# Fitting an antibody to the helices of a DUF465 protein

The surface covered by this antibody Fv was almost entirely helical, with hydrophobic side chains lying among acidic and basic ones. It belonged to a DUF465 domain-containing protein from Bradyrhizobium. All structures and binding outcomes here were computed, and none was measured in an assay.

Target sequence: MSSKIEQTASEIADIRLLVQRLRRVEAWRRKRFERAIQELDREKTVLDRSKVIRIAQLYTAVSVRRKAIEAGVVKP

Starting design: VH: EVQLQQSGAELVKPGASVKLSCKASGYTFTSYRMHWVKQRPGRGLEWIGRIYPGDGYTKYNEKFKSKATLTVDKPSSTAYMQLSSLTSEDSAVYYCARFDLGYLFAIDYWGQGTTLTVSS VL: QAVVTQESALTTSPGETVTLTCRSSTGAVLEFYLANWVQEKPDHLFTGLIGGTSDRVPGVPARFSGSLIGNKAALTITGAQTEDEAIYFCALFYKSTWVFGGGTKLTVL

Co-folded model of the target and the binder:
């Protein structure tokens, strides 16, 4: 019982550190995605469609993973 | 509280022009795009265009480029849409709606709509 | 010219889960299409529900969620309520413009 409680506390701490790291990556990718959309909205630069798709996919992937881990749906 | 208050119903003759207004409150007007949308019974919603009040930049649906003109008055936090050379096809309810390009990418708050009737 | 297609009508019951879909004639709905979901209630009362595919507008009940499923954007109502009876429009960002779907009339019986 007490070693299981200690393992659970360690697992919670590891999950919190992982989520913190994912949130930093998520924030950086979100800013890139926002800028890509703003450039498309303004039509000020010619963006390669494949680059915009990649930027969106990278942001979405980290966001989905971070949300799933926070909700306990998937393992770290 | 975010509110978009639109001008009252209009009854106009074919060939005329009309200027519809949308008064924004409860948020920083120059930080969000303003969309304009047309609704006709049984024909769904059509996006007319958007304006960024911060610098006046506009983008229009190609269908409406020669019909609609979007402007803003920053001191009064009011967006305008002028519709020209009116025909019966312009009879509709017109909405302004706020768009958050930086956080949610959402068309989140809508005005109550302005009914325009074009009749001879 | 993009055409955005939605179910014309769906019927559900209180407590049931229902999913509305939003298809583009241009192919799979992608993340940068920024799928939006908007609710219309009687007397032209429009409320934004979802933006950026899956981001819930603040104040929108948690039973509303957005996603991409099977090349379509989807709005899922988990545990539908009688007040959810409304018309639901999707909108997609395509080539720097927006295109609305025809709307889905949701009936909750």
């Amino acid at each position: 019982m007490s070693s299981k409680i200690e393992q659970t506390a360690s697992e919670i701490a590891d999950i919190r550190l992982l989520v913190q790291r994912l949130r930093r990556v998520e924030a950086w990718r979100r800013k890139r995605f926002e800028r890509a959309i703003q450039e498309l909205d303004r039509e000020k630069t010619v963006l390669d469609r494949s680059k915009v798709i990649r930027i969106a996919q990278l942001y979405t992937a980290v966001s989905v993973r971070r949300k799933a881990i926070e909700a306990g749906v998937v393992k770290p | 509280e975010v509110q978009l208050q639109q001008s009252g119903a209009e009854l106009v003759k074919p060939g005329a022009s009309v200027k519809l207004s949308c008064k924004a409150s409860g948020y920083t007007f120059t930080s969000y795009r303003m969309h304009w949308v047309k609704q006709r019974p049984g024909r769904g919603l059509e996006w007319i265009g958007r304006i960024y009040p911060g610098d006046g930049y506009t983008k229009y649906n190609e269908k409406f480029k020669s019909k609609a003109t979007l402007t803003v008055d920053k001191p009064s936090s009011t967006a305008y849409m002028q519709l020209s050379s009116l025909t019966s096809e312009d009879s509709a309810v017109y909405y302004c709606a706020r768009f958050d390009l930086g956080y949610l990418f959402a068309i989140d708050y809508w005005g109550q709509g302005t009914t325009l009737t074009v009749s001879s | 010219q993009a055409v955005v297609t939605q179910e014309s009508a769906l019927t559900t019951s209180p407590g049931e889960t229902v999913t509305l879909t939003c298809r583009s004639s241009t192919g799979a709905v992608l993340e940068f299409y920024l799928a939006n979901w908007v609710q219309e209630k009687p007397d032209h009362l429009f409320t934004g529900l979802i933006g950026g595919t899956s981001d819930r507008v603040p104040g929108v009940p948690a039973r509303f969620s957005g996603s991409l499923i099977g090349n379509k954007a989807a709005l899922t109502i988990t545990g539908a309520q009688t007040e959810d009876e409304a018309i639901y429009f999707c909108a997609l960002f395509y080539k720097s413009t927006w295109v609305f779907g025809g709307g889905t009339k949701l009936t909750v019986l």

Numbering runs sequentially along each chain. Antibody residues are labelled heavy or light, and all others belong to the target.

At the start, heavy Arg33 and Arg50 formed salt bridges with target Asp41, heavy Asp55 with Arg42, and heavy Lys59 with Glu43. Heavy Phe105 and light Leu34 covered Phe33 and Ile37, while light Phe32 lay against Arg49, Val52 and Ile53. Each candidate was made from, and compared with, the working design, meaning the best so far.

## 1. Light L34M and light K95Y

With light L34M and K95Y, the modelled interaction got weaker. Light Leu34 had covered target Phe33 and Ile37, while light Lys95 only grazed Glu43. The candidate could not be placed reliably, so its new contacts were unknown. Flexible methionine or bulky tyrosine may have fitted poorly, and the starting design stayed.

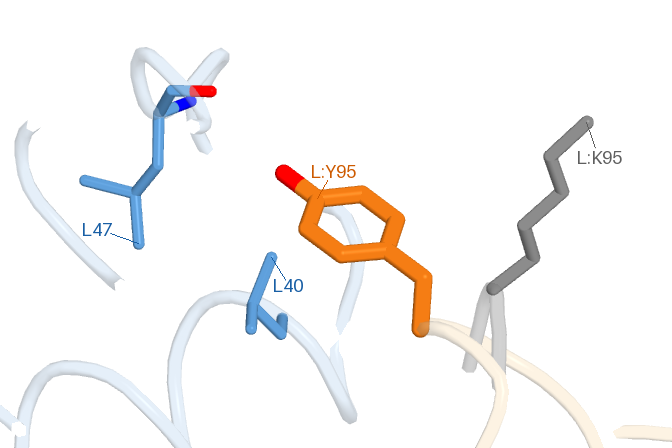
Light K95Y overlaid on the earlier pose near Leu40 and Leu47, with the old side chain gray, the new one orange and target residues blue. In every panel, a dashed line is a polar contact in that particular model; some don't hold up in repeat predictions, and the text doesn't count them.

## 2. Light S54Q and light S96V

Light S54Q and S96V left the modelled interaction about the same. Light Gln54 reached target Lys67 with a new hydrogen bond. Light Val96 rested against Leu40 and Asp41 but, lacking serine's hydroxyl, gave up the bond to the Leu40 backbone. Heavy Tyr57 also lost its bond to Arg42. Gains and losses may have cancelled, and neither swap was kept.

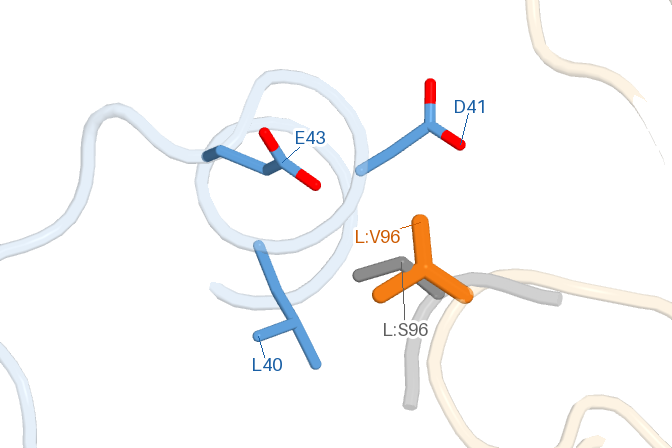
Light S96V beside target Leu40, Asp41 and Glu43.

## 3. Heavy R50N and heavy D55Q

Heavy R50N with D55Q weakened the modelled interaction. Both swaps put a neutral amide where a charge had been paired, heavy Arg50 with target Asp41 and heavy Asp55 with Arg42. Losing both together plausibly hurt, though no dependable pose emerged to show it. The candidate was dropped.

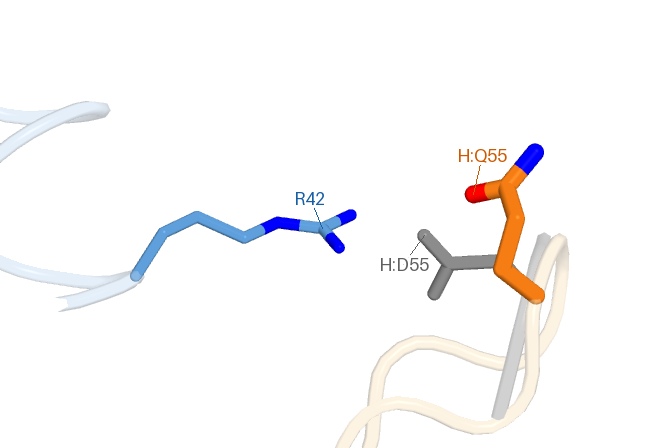
Heavy D55Q overlaid on the earlier pose near target Arg42.

## 4. Heavy R33D and light F32Y

The candidate carrying heavy R33D and light F32Y had a weaker modelled interaction and was discarded. Its placement was uncertain, but heavy Asp33 would be expected to repel target Asp41, the arginine's former partner. Light Tyr32 also added a hydroxyl to a ring that had sat against Val52 and Ile53. Either could have been costly.

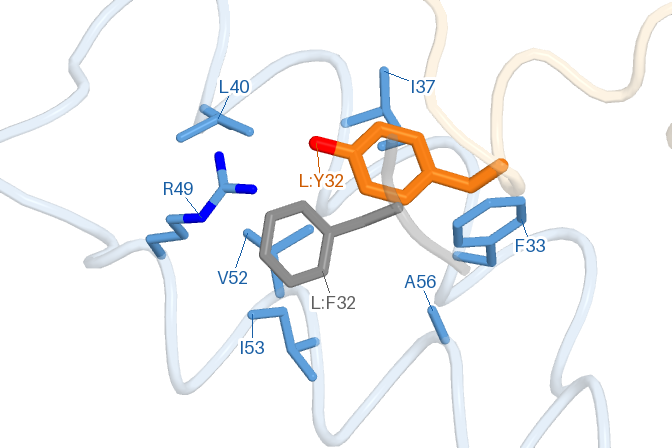
Light F32Y among target residues including Arg49, Val52 and Ile53.

## 5. Heavy D55W and light Y33D

After heavy D55W and light Y33D, the modelled interaction was weaker. Tryptophan could not reproduce the salt bridge from heavy Asp55 to target Arg42, and light Tyr33 had only brushed Arg49. Without a trustworthy pose, the cause remained open, and the working design stood.

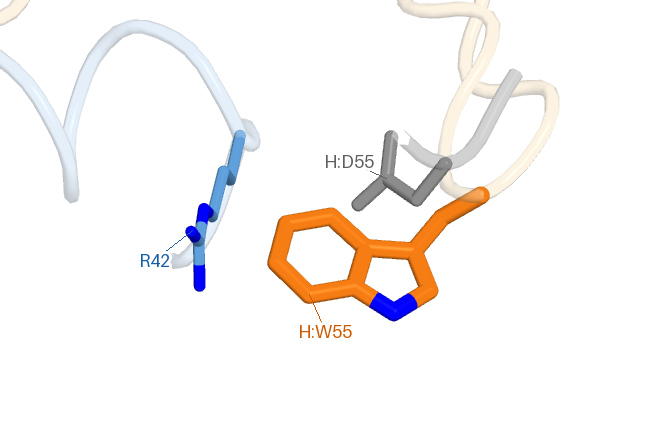
Heavy D55W next to target Arg42.

## 6. Heavy G102N and light L30I

Pairing heavy G102N with light L30I made the modelled interaction weaker. Heavy Gly102, in CDR-H3, had skirted target Arg30 and Glu34, and light Leu30 had touched Ile53. Asparagine might have crowded the loop, but the pose was too uncertain to tell. Both swaps were set aside.

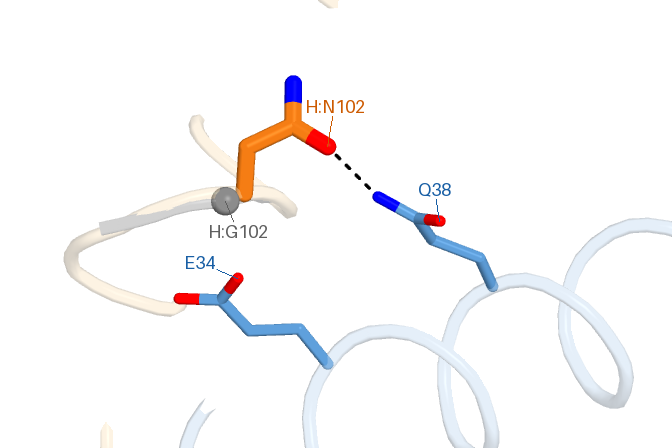
Heavy G102N near target Glu34 and Gln38.

## 7. Heavy Y57M and light F32H

Heavy Y57M and light F32H made little difference to the modelled interaction and were not retained. Heavy Met57 lost the tyrosine's hold on target Arg42. Light His32 left Arg49 but kept Val52 and Ile53 and added Phe33 and Ala56, while light Glu31 reached Tyr59. A smaller, more polar ring apparently could serve on this patch.

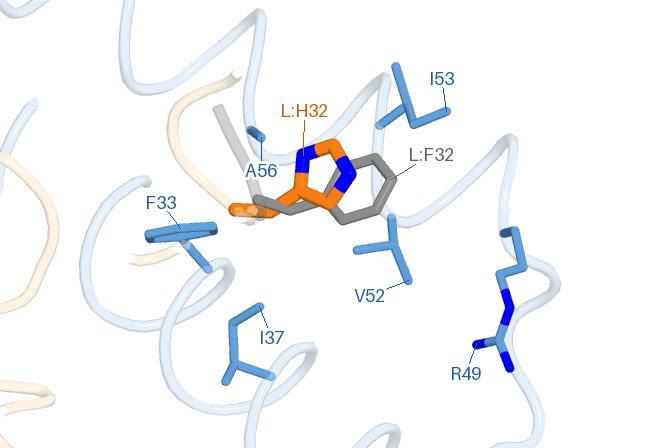
Light F32H with target Phe33, Val52, Ile53 and Ala56.

## 8. Heavy Y57F and light L34I

The modelled interaction held roughly steady with heavy Y57F and light L34I. Heavy Phe57 still leaned on target Arg42 but had no hydroxyl to bond with its backbone. Light Ile34 kept Ile37 and lost Phe33, while light Phe32 gained Ala56. The hydrogen bond seemed dispensable, and the working design did not change.

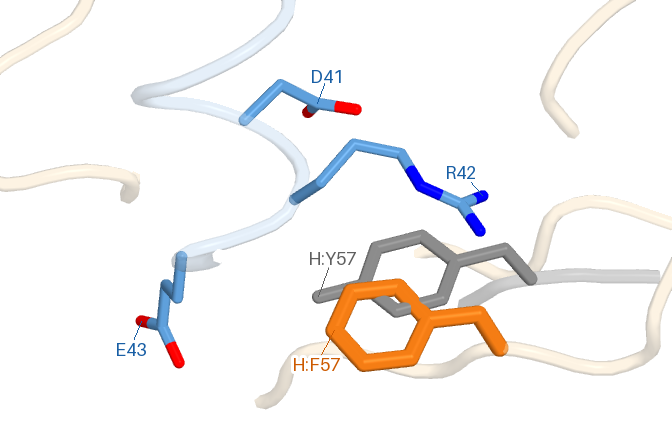
Heavy Y57F alongside target Asp41, Arg42 and Glu43.

## 9. Light F32G and light S96N

Light F32G together with S96N gave a weaker modelled interaction, so neither went forward. Glycine removed the ring that had covered target Val52 and Ile53, a plausible cost in buried surface. Asparagine also replaced the serine bonded to the Leu40 backbone. With no reliable placement, the effects could not be separated.

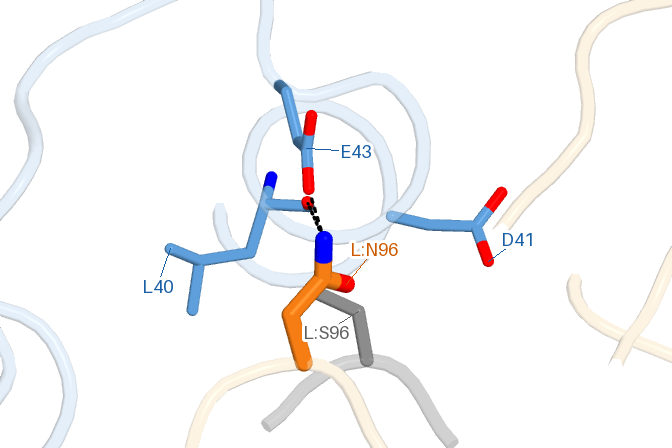
Light S96N near target Leu40, Asp41 and Glu43.

## 10. Light L30I and light Y33L

Light L30I and Y33L left the modelled interaction essentially unchanged and were not adopted. Neither new side chain held a lasting contact, so light position 30 lost target Ile53. Light Ser96 moved its hydrogen bond from Leu40 to Glu43. Tolerance of L30I here pointed to heavy G102N as the likelier problem in candidate 6.

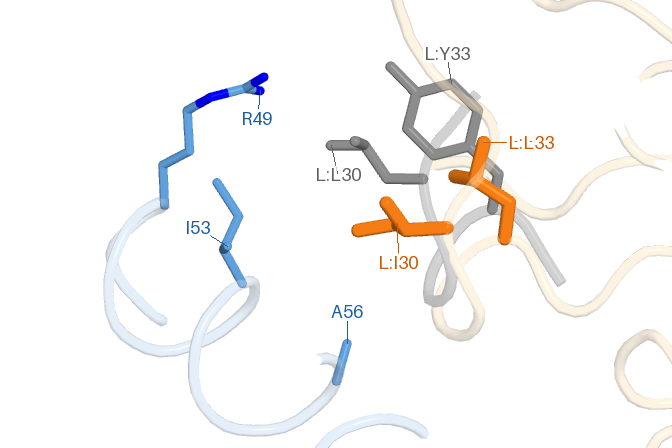
Light L30I and Y33L near target Arg49, Ile53 and Ala56.

## 11. Light E31T and light K95P

With light E31T and K95P, the modelled interaction got stronger, and this became the working design. Light Glu31 had simply rested against target Thr60, whereas threonine hydrogen-bonded to it and touched Phe33. Light Pro95 met Leu40, where lysine had only skimmed Glu43. Compact side chains may have suited these partly hydrophobic spots, though neither swap was tested alone. Heavy Lys59 gained a bond to the Asp41 backbone, while light Leu30 and Ser96 lost their contacts.

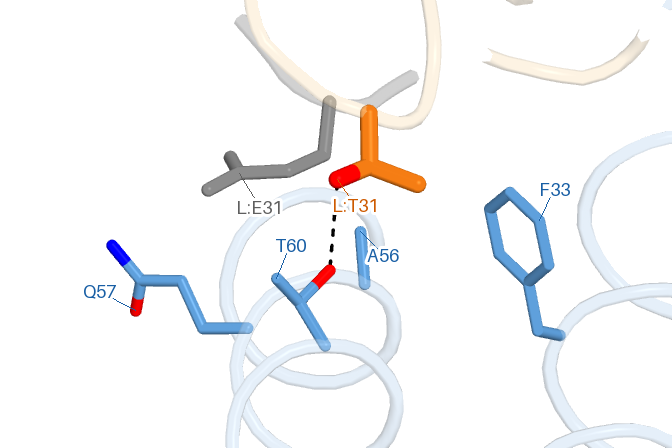
Light E31T with target Phe33, Ala56, Gln57 and Thr60.

## 12. Heavy Y52N and heavy Y103G

Heavy Y52N and Y103G produced no clear shift in the modelled interaction and were left behind. Heavy Gly103 kept the hydrogen bond to target Arg30, which came from the loop's backbone and needed no ring. Heavy Asn52 lost the tyrosine's faint contact with Arg42. Heavy Asp55 and Tyr57 also released Arg42, with the latter moving to Glu43, so even that salt bridge was not always necessary.

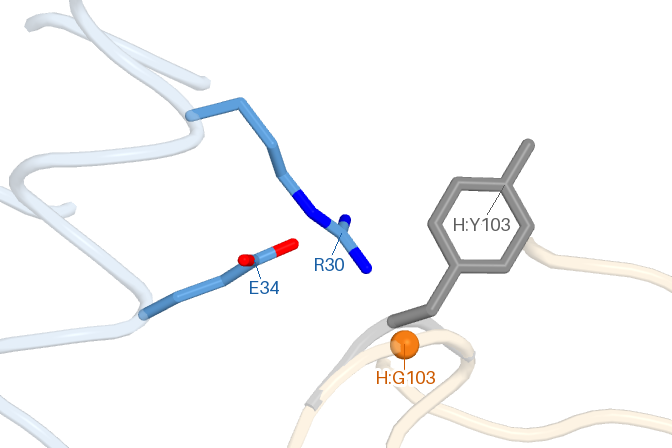
Heavy Y103G near target Arg30 and Glu34.

## 13. Heavy F99L and light T31E

Under heavy F99L and light T31E, the modelled interaction stayed about level, and the working design stood. Heavy position 99 made no stable target contact with either side chain. The restored light Glu31 lost the bond to Thr60 but lay against Phe33 and Tyr59, and heavy Leu101 left Gln38. Either threonine contributed little, or F99L offset its removal.

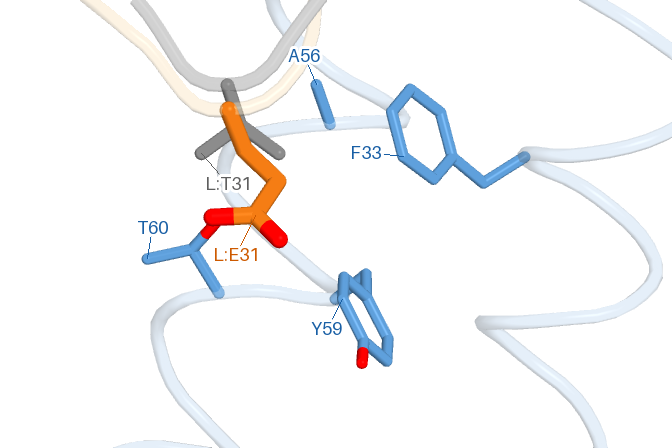
Light T31E with target Phe33, Ala56, Tyr59 and Thr60.

## 14. Heavy K59L and light Y33T

A weaker modelled interaction followed heavy K59L and light Y33T, and both were rejected. Heavy Leu59 still touched target Glu43 but, without lysine's charged amine, lost both that salt bridge and the bond to the Asp41 backbone. Light position 33 had no lasting contact before or after. The lysine was the likelier loss, although an indirect effect of threonine remained possible.

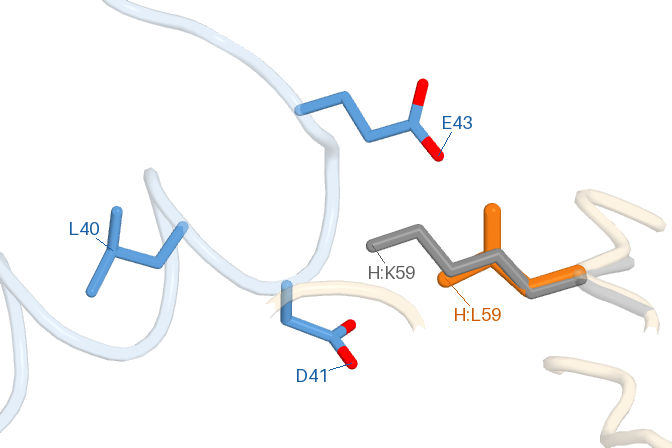
Heavy K59L beside target Leu40, Asp41 and Glu43.

## 15. Heavy G102S and heavy Y103P

Heavy G102S with Y103P left the modelled interaction much as it was. Heavy Ser102 hydrogen-bonded to target Glu34, which glycine had only grazed, and heavy Pro103 preserved the backbone bond to Arg30. The loop thus accepted a small side chain at 102, but the added bond brought no net benefit. Neither swap was carried forward.

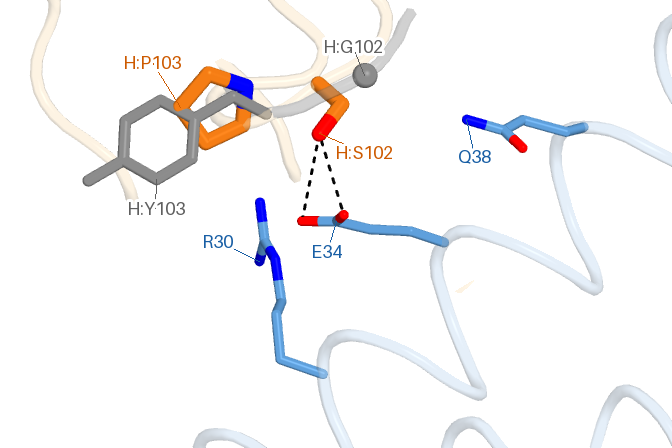
Heavy Y103P and G102S near target Arg30, Glu34 and Gln38.

## 16. Heavy Y57H and light F93W

Heavy Y57H and light F93W made the modelled interaction much stronger, giving a new working design. Light Phe93 had by then only brushed target Ile37 and Asp41, whereas the larger tryptophan lay against both and Leu40. Light Phe32 gained Ile37 and Leu40, and light Thr31 gained Ala56. Heavy His57 gave up tyrosine's grip on Arg42 and merely skimmed the surface. Better hydrophobic packing around tryptophan was the natural inference, though the swaps were not separated.

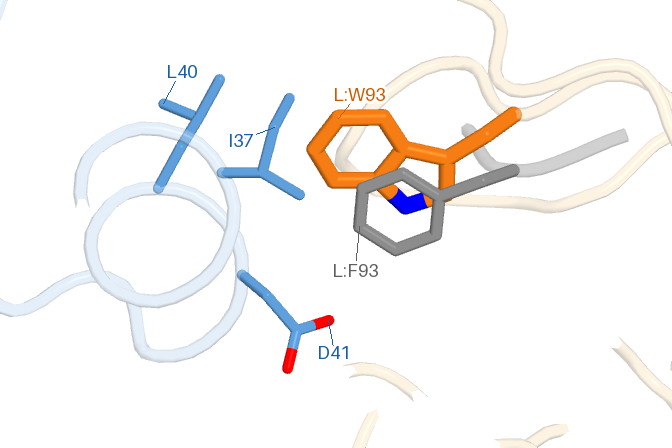
Light F93W with target Ile37, Leu40 and Asp41.

## 17. Heavy R50S and light Y94F

The modelled interaction was about the same after heavy R50S and light Y94F, which were not kept. Heavy Ser50 lost arginine's salt bridge and hydrogen bond to target Asp41, and light Phe94 only grazed Arg49. Heavy Lys59 and Phe105 loosened from Glu43 and Arg30, respectively. Heavy Arg50 thus appeared dispensable in this background, perhaps because heavy Arg33 and Lys59 still served Asp41.

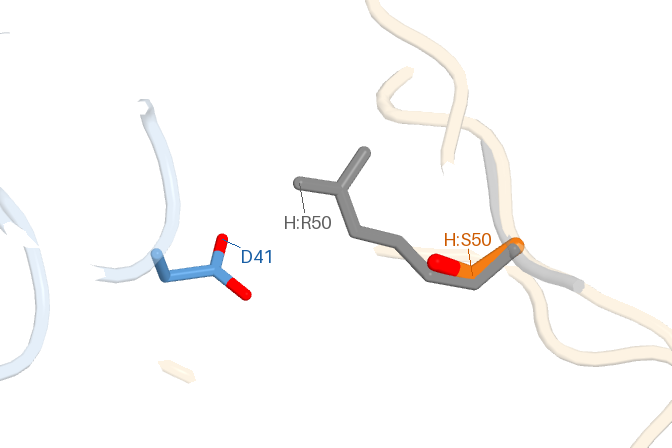
Heavy R50S near target Asp41.

## 18. Heavy F99L and light V57L

Combining heavy F99L with light V57L strengthened the modelled interaction, and both were kept. Neither position made lasting target contact before or after. Elsewhere, heavy Leu104 settled against Arg30 and Phe33, and heavy Lys59 against Asp41. Heavy Leu101 lost Asp41 and a backbone bond to Gln38, and heavy Tyr103 lost its bond to Arg30. An indirect shift of CDR-H3 was plausible, but the contacts did not establish the cause, and F99L had brought no gain alongside light T31E.

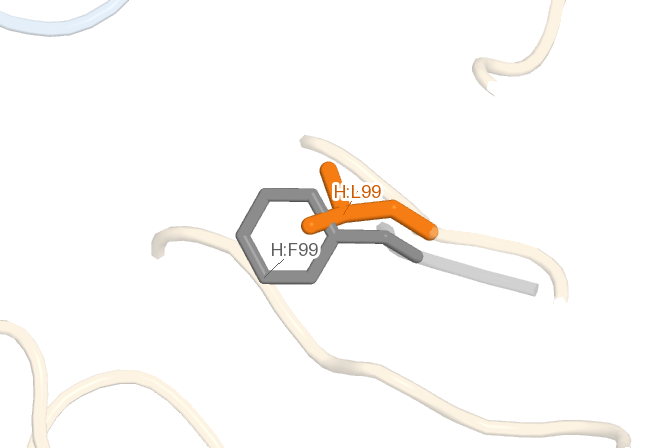
Heavy F99L, with no target residue close enough to be drawn.

## What the predictions favor

Candidate 18 was the best design overall, with a confidently predicted interface and a much stronger modelled interaction than the start. It carried heavy Y57H and F99L, and light E31T, V57L, F93W and K95P.

Final design: VH: EVQLQQSGAELVKPGASVKLSCKASGYTFTSYRMHWVKQRPGRGLEWIGRIYPGDGHTKYNEKFKSKATLTVDKPSSTAYMQLSSLTSEDSAVYYCARLDLGYLFAIDYWGQGTTLTVSS VL: QAVVTQESALTTSPGETVTLTCRSSTGAVLTFYLANWVQEKPDHLFTGLIGGTSDRLPGVPARFSGSLIGNKAALTITGAQTEDEAIYFCALWYPSTWVFGGGTKLTVL

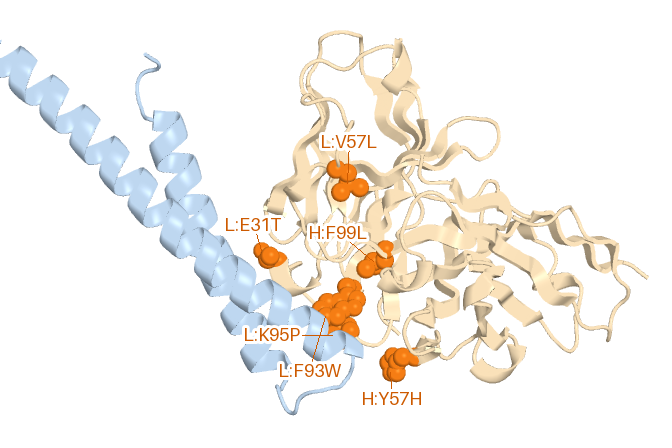
The final complex, with the target pale blue, the binder pale orange and side chains that differ from the start as orange spheres.

Because swaps came in pairs, preferences at single positions remained inferences. The predictions favored broad nonpolar coverage of target Phe33, Ile37, Leu40, Val52 and Ile53. This came from a large aromatic at light 93, a ring at light 32, a branched aliphatic at light 34, proline at light 95, and heavy Leu104 and Phe105. Light Thr31 suited Thr60, although glutamate was tolerated.

Around that patch, the predictions favored complementary charges: heavy Arg33 and Lys59 toward target Asp41 and Glu43, heavy Asp55 toward Arg42, and light Asp55 toward Arg30. Heavy Arg50 added support but could be spared late on, and heavy 57 and 103 accepted varied side chains.

The changes to avoid, on this evidence, were an acid facing Asp41, a nonpolar residue at heavy 59, neutralizing heavy 50 and 55 together, and stripping the ring from light 32. Extra hydrogen bonds at the rim did not reliably help, and the largest predicted gain came with fuller packing over Ile37 and Leu40.